# Nanobody design against a CopC family protein

The target was a copper resistance CopC family protein from Robiginitomaculaceae, possibly a single domain of it.

Target sequence: MKRSVLKLTLGAFLMASLLAPTAMAHTKVQSATLEDGGVYQTMPDVFDLVFAQKVGLATFSLKDSEGKAVVVDFTPSKSREAKFSIPMPELKSGLYEMTWRAVSKDGHVVKGSLSFTVQ

Starting nanobody, numbered sequentially along the chain: QVQLVESGGGLVQPGGSLRLSCAASGFTFSPYPMAWFRQAPGKEREGVSWLFFETGATTYVDSVKDRFTISRHNANNTVYLQMNMLKPEDTAIYYCAAEVSAGPGEVRDEDYYWGQGTQVTVSS

Modelled complex:
């Protein structure tokens, strides 16, 4: 898996690094199969979303560039987990936005989002 | 205009039950996450339970899990909190809340519309 961090490092690293203190939702996500702003020729079969602690994943949605919902095989978790694996549908070329809500054991709700492009 | 009205609070003995209701008006209720919060005397308001309409997911803080149940009745645009096995520690003002902000990050008090609250008192 190749992260586009190096090409983003030239320009986006300066901006992304300067914006790191404002990315509170990203500090609770430890890793994800796709990266925000990423451009992909092929999509993984499964999107993995890993949190720094166990959470309840309550919502997950995917929208195309027109804001239309893309059907995703997602079932809200019944228990708190650190890792969630969500089957990816086939996607045509275009811009997409993922959004989710996670609830920590102490009742904090955190919304996350990730935009990416399929070529 | 969004309006949330709680009802069903009252005085109950330990071990008893109450059902809180939250009637919503002034918006399309169904797409917004709904929550119950509570504020005990001298304490900060804390989240208790959430209902996420889009997925039907419900979640609870550990202190109320298996005792409280959040539910929704679409026909009357109402959210409920069934509270069983009540303890003195559950004494608080209970607030219904609707999440209306779309931004990423932690959902904070300013991201909710709030009801006026209903008092629940569990006395020994």
């Amino acid at each position: 898996m190749k992260r586009s961090v190096l090409k983003l490092t030239l320009g986006a690293f300066l901006m992304a690094s300067l914006l790191a203190p404002t990315a509170m939702a990203h500090t609770k996500v430890q890793s994800a199969t796709l990266e925000d702003g990423g451009v992909y020729q092929t999509m993984p079969d499964v999107f993995d979303l890993v949190f720094a602690q166990k959470v309840g994943l309550a919502t997950f949605s995917l929208k195309d560039s027109e804001g239309k919902a893309v059907v995703v095989d997602f079932t809200p978790s019944k228990s708190r987990e650190a890792k969630f694996s969500i089957p990816m549908p086939e996607l045509k070329s275009g811009l997409y936005e993922m959004t989710w809500r996670a609830v920590s054991k102490d009742g904090h709700v955190v919304k996350g989002s990730l935009s990416f492009t399929v070529q | 205009q969004v309006q949330l009205v709680e009802s069903g609070g009252g005085l109950v003995q330990p071990g008893g039950s109450l059902r809180l209701s939250c009637a919503a008006s002034g918006f399309t209720f169904s797409p917004y996450p709904m929550a119950w919060f509570r504020q005990a005397p001298g304490k900060e308001r804390e989240g208790v339970s959430w209902l996420f309409f889009e997925t039907g997911a419900t979640t609870y803080v550990d202190s109320v899990k298996d005792r409280f149940t959040i539910s929704r009745h679409n026909a009357n645009n109402t959210v409920y909190l069934q509270m069983n096995m009540l303890k003195p520690e559950d004494t608080a003002i209970y607030y219904c809340a609707a999440e209306v902000s779309a931004g990423p990050g932690e959902v904070r008090d300013e991201d909710y519309y709030w009801g006026q609250g209903t008092q629940v008192t569990v006395s020994s």

All structures and outcomes here came from a structure prediction model, and none has been tested experimentally.

## The patch around target V109

The first variant combined W50Y in CDR2 with Y112E in CDR3 and was a far poorer predicted binder than the starting design. Binder W50 had rested against target G107 and V109, while Y112 only grazed V109. The swaps shrank one aromatic side chain and replaced the other with an acid. No reliable pose emerged, so neither could be singled out, and the starting design remained the parent sequence.

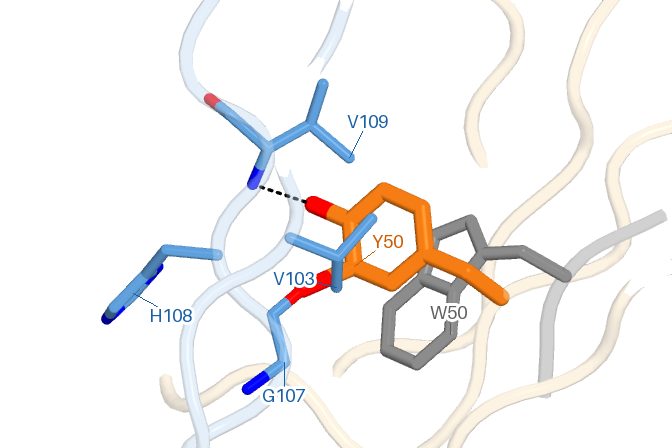
W50Y is shown near target V103, G107, H108 and V109, with the old side chain gray, the new one orange and target residues blue. Throughout, dashed lines are the polar contacts of just the one model drawn; some don't hold up in repeat predictions, and the text doesn't count them.

## The loops facing target R101 and K111

With P33S in CDR1 and S101G in CDR3, predicted binding was improved. Binder P33 had brushed target R101, and serine made no lasting contact. Binder G101 kept serine's backbone hydrogen bond to target K111, which needed no side chain. Elsewhere, binder Y32, F52 and E54 gained packing against target R101, V109 and T59 respectively, although T55 lost target F74. Extra backbone freedom may have let the loops settle. Both swaps entered the parent sequence.

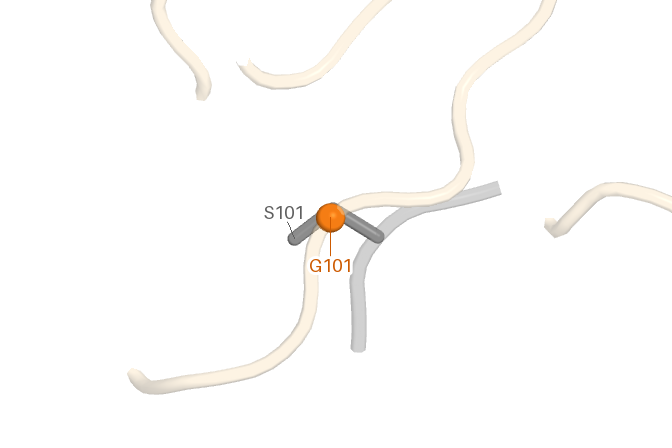
The site of S101G is shown, with no target residue near enough to be drawn.

A variant carrying A102E and V107A, both in CDR3, came out ahead of this parent sequence in the prediction. Binder A107 kept valine's backbone hydrogen bond and packing with target V109 but gave up packing on K111. Binder E102 lay lightly against target R101 and K111, where a negative charge plausibly suited the surface. Binder D111 gained a salt bridge to target K111, G101 gained a backbone hydrogen bond to target R101, and T55 recovered target F74. The swaps were carried forward together.

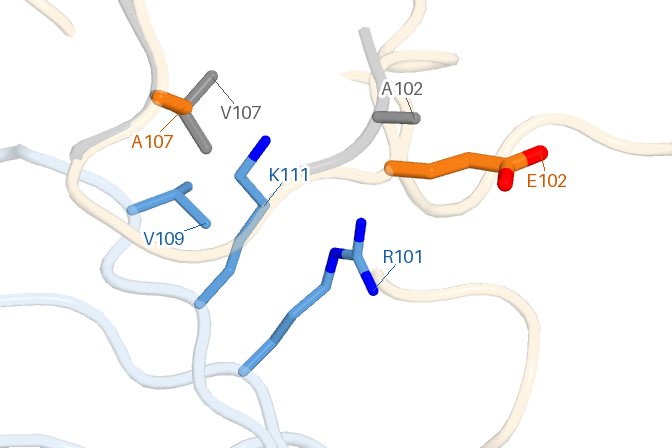
V107A and A102E are shown with target R101, V109 and K111.

The calculation strongly disfavored Y32V in CDR1 paired with G103A in CDR3. Binder V32 still lay against target R101, and A103 retained the backbone hydrogen bond to target K111. The losses appeared in CDR2, where F52 left target V109 and E54 left target T59. The contacts at the swapped positions did not explain so large a drop, and the parent sequence was retained.

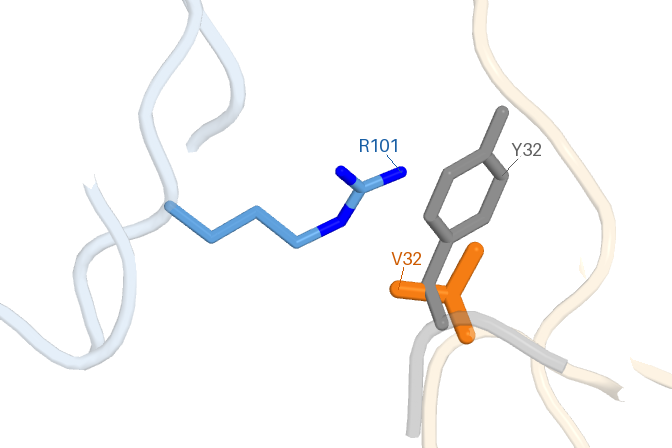
Y32V is shown beside target R101.

The CDR3 swaps E99D and G105R gave a poorer predicted binder. Binder E99 had packed against target R101 and formed a salt bridge with it, whereas the shorter aspartate hardly reached R101 or K111. Binder R105 kept its backbone hydrogen bond to target K111 but brought a positive charge close to that lysine. Binder P104 gained contact with target G112, while F52, T55 and G103 each lost an interaction. Short reach and repulsion may both have mattered, and neither swap was kept.

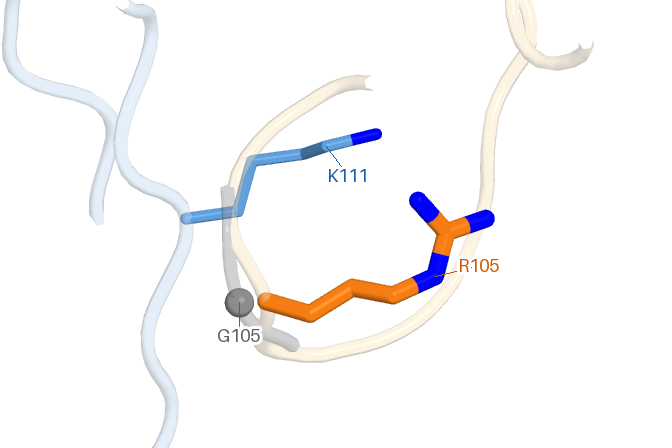
G105R is shown beside target K111.

## CDR2 and the surface around target T59

The variant with E54D and T55G, both in CDR2, was expected to be a much weaker binder. Binder T55 had hydrogen-bonded to the backbone of target A58 and packed against T59, F74 and P76. Glycine, with neither a hydroxyl nor a methyl group, held none of these contacts. Binder D54 stayed on target T59 and added a salt bridge to R101, but Y32 and G101 lost their interactions with that arginine, and A57 left target A58. The new charge pair apparently could not compensate, and the parent sequence stood.

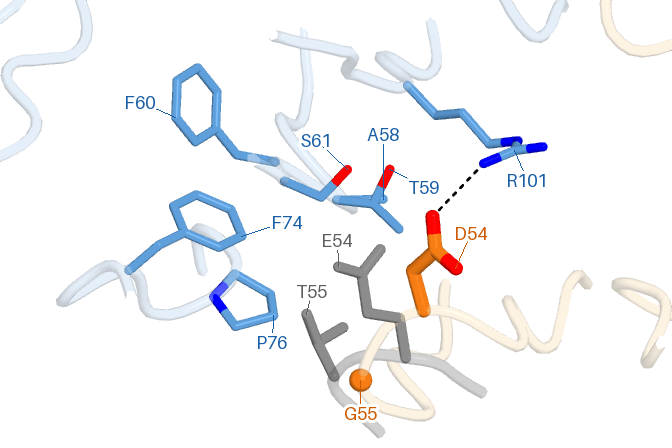
E54D and T55G are shown with target residues including A58, T59, F74, P76 and R101.

Predicted binding was also sharply reduced when E54D was combined with G105F in CDR3. Here binder D54 only skimmed target T59 and R101, while F105 preserved the backbone hydrogen bond to target K111. Binder E99 gained a salt bridge to that lysine, but G103 lost its hydrogen bond to it, and T55 and A57 lost target F74 and A58 respectively. A shorter acid or a bulky ring in place of glycine could each have disturbed the fit. The variant was discarded.

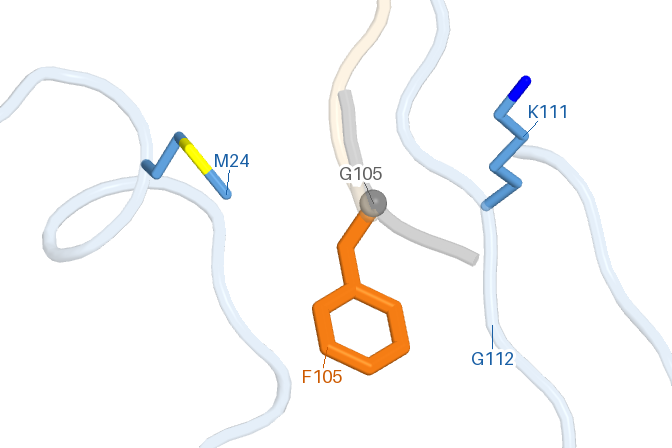
G105F is shown with target M24, K111 and G112.

## Along the target strand from G107 to K111

W50I in CDR2 together with Y112M in CDR3 fell far behind in the prediction. The broad ring of binder W50 had covered target V103, G107 and V109, but isoleucine reached only V103. Methionine lost the faint contact of Y112 with target V109. Binder E54 and E99 also lost packing, and E106 lost its hydrogen bond to target H108. Thinner coverage of this nonpolar patch was a plausible cause, and neither swap was adopted.

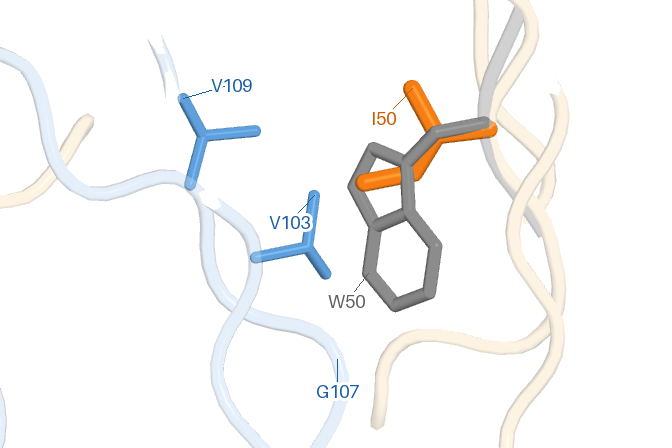
W50I is shown with target V103, G107 and V109.

The CDR3 pair A107G and D111K produced a far poorer predicted binder. Binder position 107 lost both its backbone hydrogen bond and its packing with target V109. Reversing the charge at binder position 111 removed the salt bridge to target K111. The pose shifted, and binder E54, T55 and G101 lost contacts too. These positions may have helped hold CDR3 in register with the strand, and the parent sequence kept its alanine and aspartate.

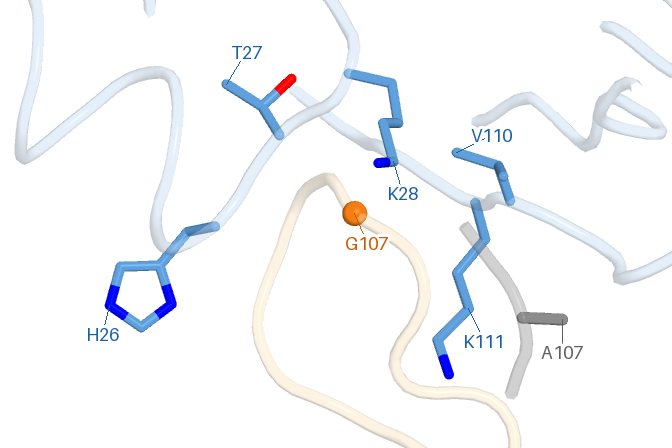
A107G is shown with the old binder laid onto the new pose, near target H26, T27, K28, V110 and K111.

For Y32G in CDR1 with G103R in CDR3, predicted binding was greatly reduced. Without its ring, binder position 32 scarcely met target R101. Binder R103 maintained the backbone hydrogen bond to target K111, and E99 gained a salt bridge there, but G101 lost its hydrogen bond to target R101 and T55 lost target F74. Since both positions had again changed together, either the tyrosine or the flexible glycine could have been important. Both stayed in the parent sequence.

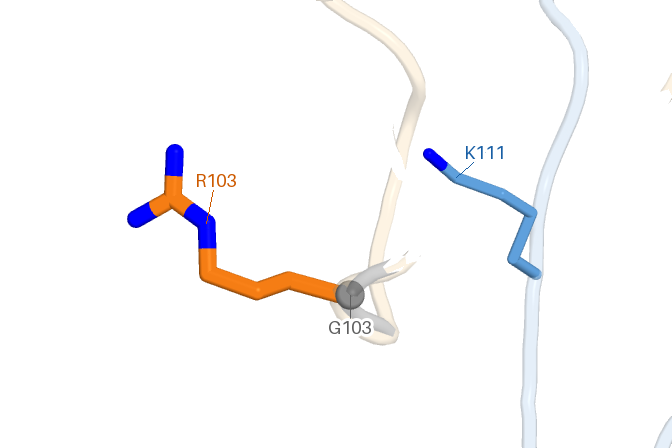
G103R is shown beside target K111.

A107W with D111T, both in CDR3, was heavily disfavored by the calculation. No dependable pose was found, so new contacts could not be assigned. Tryptophan may have been too large where binder A107 lay close against target V109, and neutral threonine could not replace the salt bridge from binder D111 to target K111. The swaps were dropped.

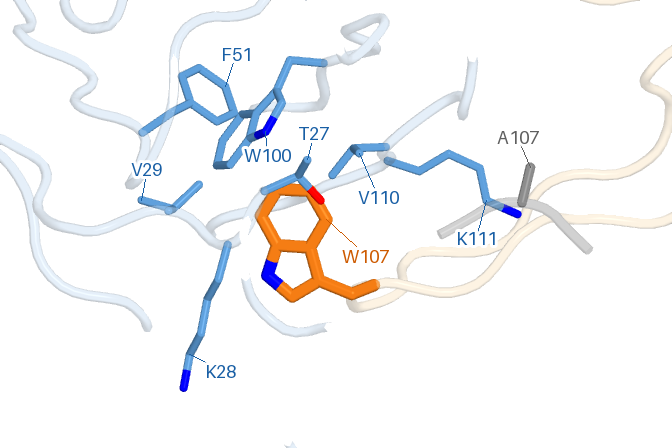
A107W is shown with the variant laid onto the earlier pose, near target residues including K28, W100, V110 and K111.

The variant bearing Y32E in CDR1 and E106V in CDR3 came out behind in the prediction. Binder E32 kept packing against target R101 and added a salt bridge to it. Binder V106 still touched target H108, but its nonpolar side chain could not make glutamate's hydrogen bond, and T55 lost target F74. Those losses, or the missing tyrosine ring, may have outweighed the new charge pair. The parent sequence was unchanged.

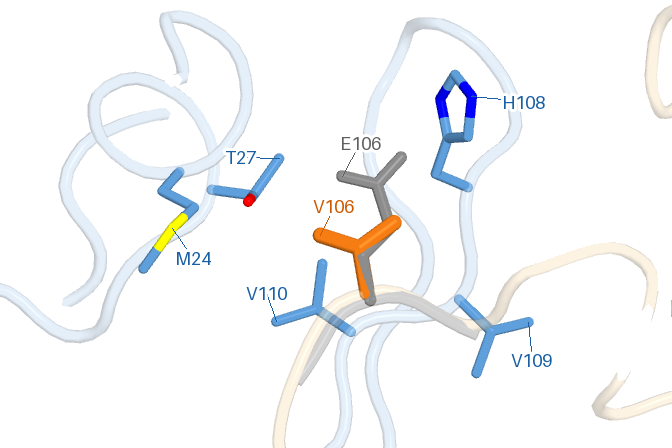
E106V is shown with target M24, T27, H108, V109 and V110.

## The CDR2 aromatics and CDR3 around target R101 and V109

F52T in CDR2 plus D111E in CDR3 was expected to be a far weaker binder. Binder F52 had spanned target A58, T59, R101, V103 and V109, an area that small, polar threonine was unlikely to cover. Glutamate preserved the charge at binder position 111 but lengthened the side chain. With no trustworthy pose, the effects could not be separated, and the variant was set aside.

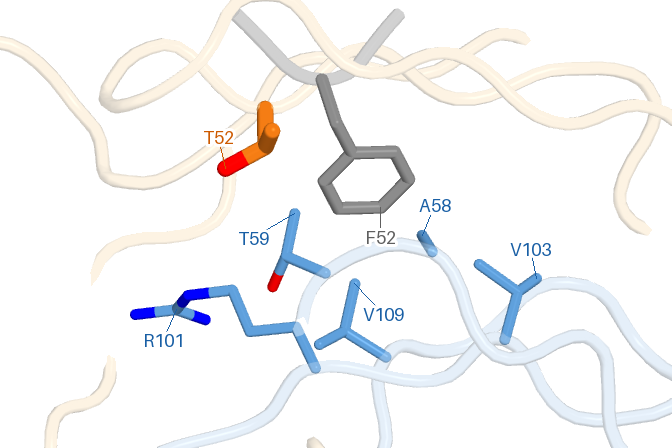
F52T is shown with target A58, T59, R101, V103 and V109.

Combining F52L in CDR2 with Y112W in CDR3 likewise left predicted binding greatly reduced. Leucine kept binder position 52 hydrophobic but lacked a flat ring, and tryptophan enlarged a residue that had only grazed target V109. Again the model could not place the binder with confidence. Shape may have mattered as well as hydrophobicity, and the parent sequence was retained.

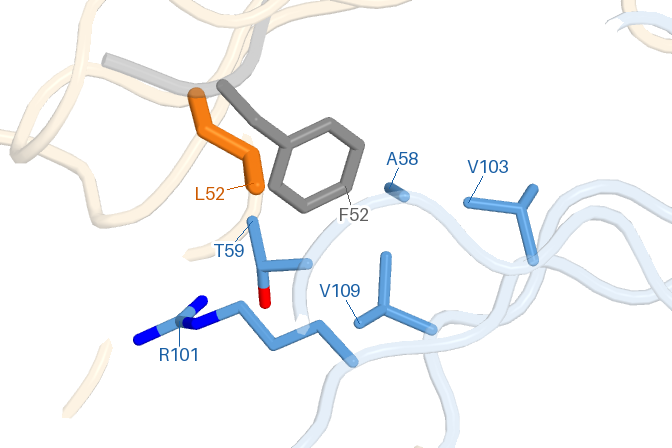
F52L is shown with target A58, T59, R101, V103 and V109.

W50Y, this time with T55L in the same loop, was disfavored by the calculation. Binder Y50 covered target V103, G107 and V109 as tryptophan had, and added a hydrogen bond to the G107 backbone. Leucine at binder position 55 kept target F74 and P76 but lost T59 and the hydrogen bond to A58, a plausible source of the decline. Tyrosine could therefore fit in this background, hinting that Y112E had contributed to the first variant's result. Neither swap was kept.

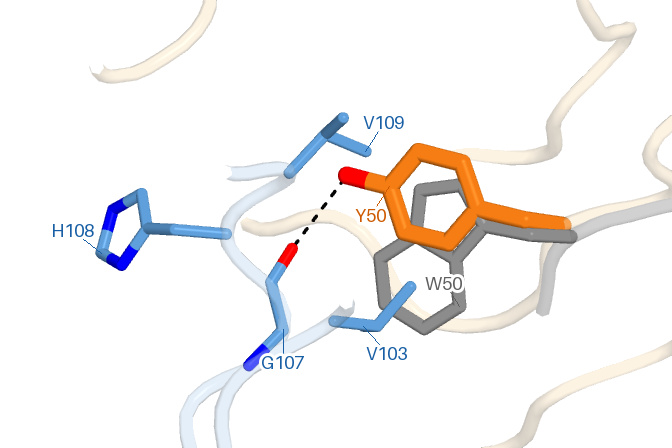
W50Y is shown with target V103, G107, H108 and V109.

Adding a hydroxyl with F52Y in CDR2 and removing one with Y112F in CDR3 gave a much poorer predicted binder. Binder Y52 retained target A58, T59, R101 and V103 but lost V109, and F112 had no steady contact. Binder E54 left target T59, while framework V61 gained target D106. These modest changes did not readily explain the size of the drop, and the parent sequence stood.

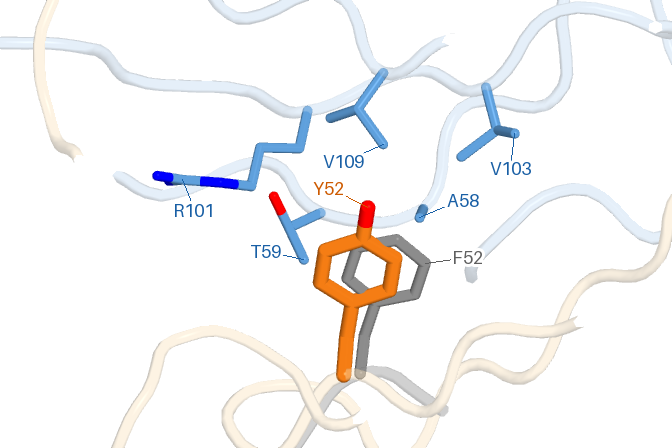
F52Y is shown with target A58, T59, R101, V103 and V109.

The CDR3 swaps E102L and Y112L put the variant far behind in the prediction, with no reliable pose. Binder E102 had only brushed target R101 and K111, and Y112 had similarly slight contact with target V109. Losing negative charge near the basic residues may have hurt, or Y112 may have supported the loop's shape. Neither leucine was carried forward.

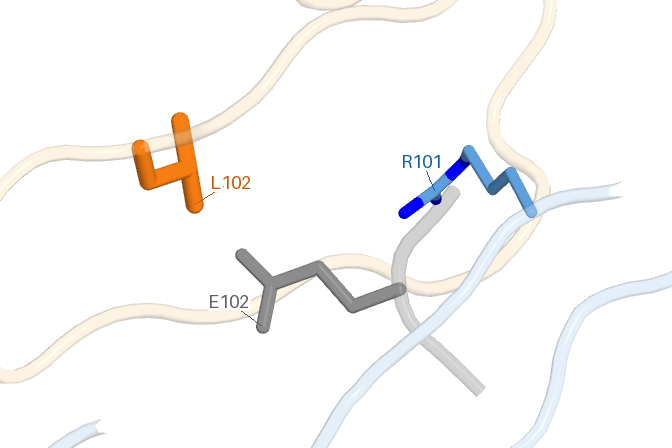
E102L is shown near target R101, with the variant laid onto the earlier pose.

## The interface as a whole

The best design carried P33S, S101G, A102E and V107A. It had a confidently modelled interface and was expected to be a much stronger binder than the starting nanobody.

Final sequence: QVQLVESGGGLVQPGGSLRLSCAASGFTFSPYSMAWFRQAPGKEREGVSWLFFETGATTYVDSVKDRFTISRHNANNTVYLQMNMLKPEDTAIYYCAAEVGEGPGEARDEDYYWGQGTQVTVSS

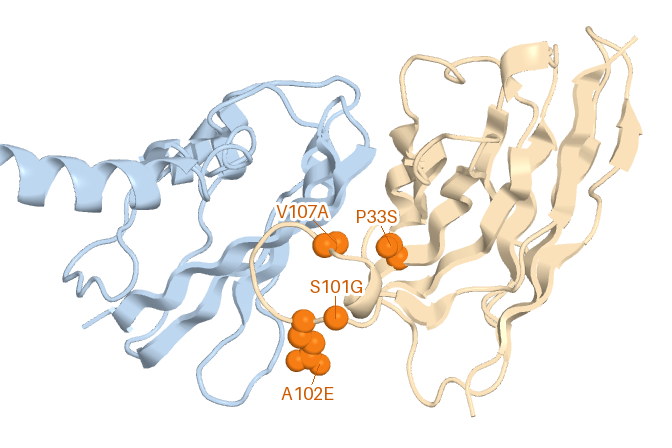
The whole final complex is shown with the target pale blue, the binder pale orange and the side chains that differ from the start as orange spheres.

Because swaps always came in pairs, preferences at individual positions remained inferences. In CDR2, the predictions favored broad aromatics, W50 and F52, over the patch around target V103 and V109. They also favored T55, whose small side chain combined packing with a hydrogen bond to the target A58 backbone. Binder E54 and A57 packed nearby, and framework Y60 and D62 engaged target R80 in every respect needed for a backbone hydrogen bond and a salt bridge, respectively, though neither was varied.

In CDR3, the predictions favored small residues, G101, G103, G105 and A107, whose backbones hydrogen-bonded to target R101, V109 and K111. Acids complemented this surface, with binder E99 pairing with target R101, D111 with target K111, and E106 with target H108. Tyrosines were preferred at binder position 32, against target R101, and at position 112, where every replacement belonged to a strongly disfavored variant despite the slight contact. The calculations argued against shrinking the aromatics, shortening E54 or E99, removing the hydroxyl of T55, and putting bulk or positive charge into the CDR3 stretch beside target K111.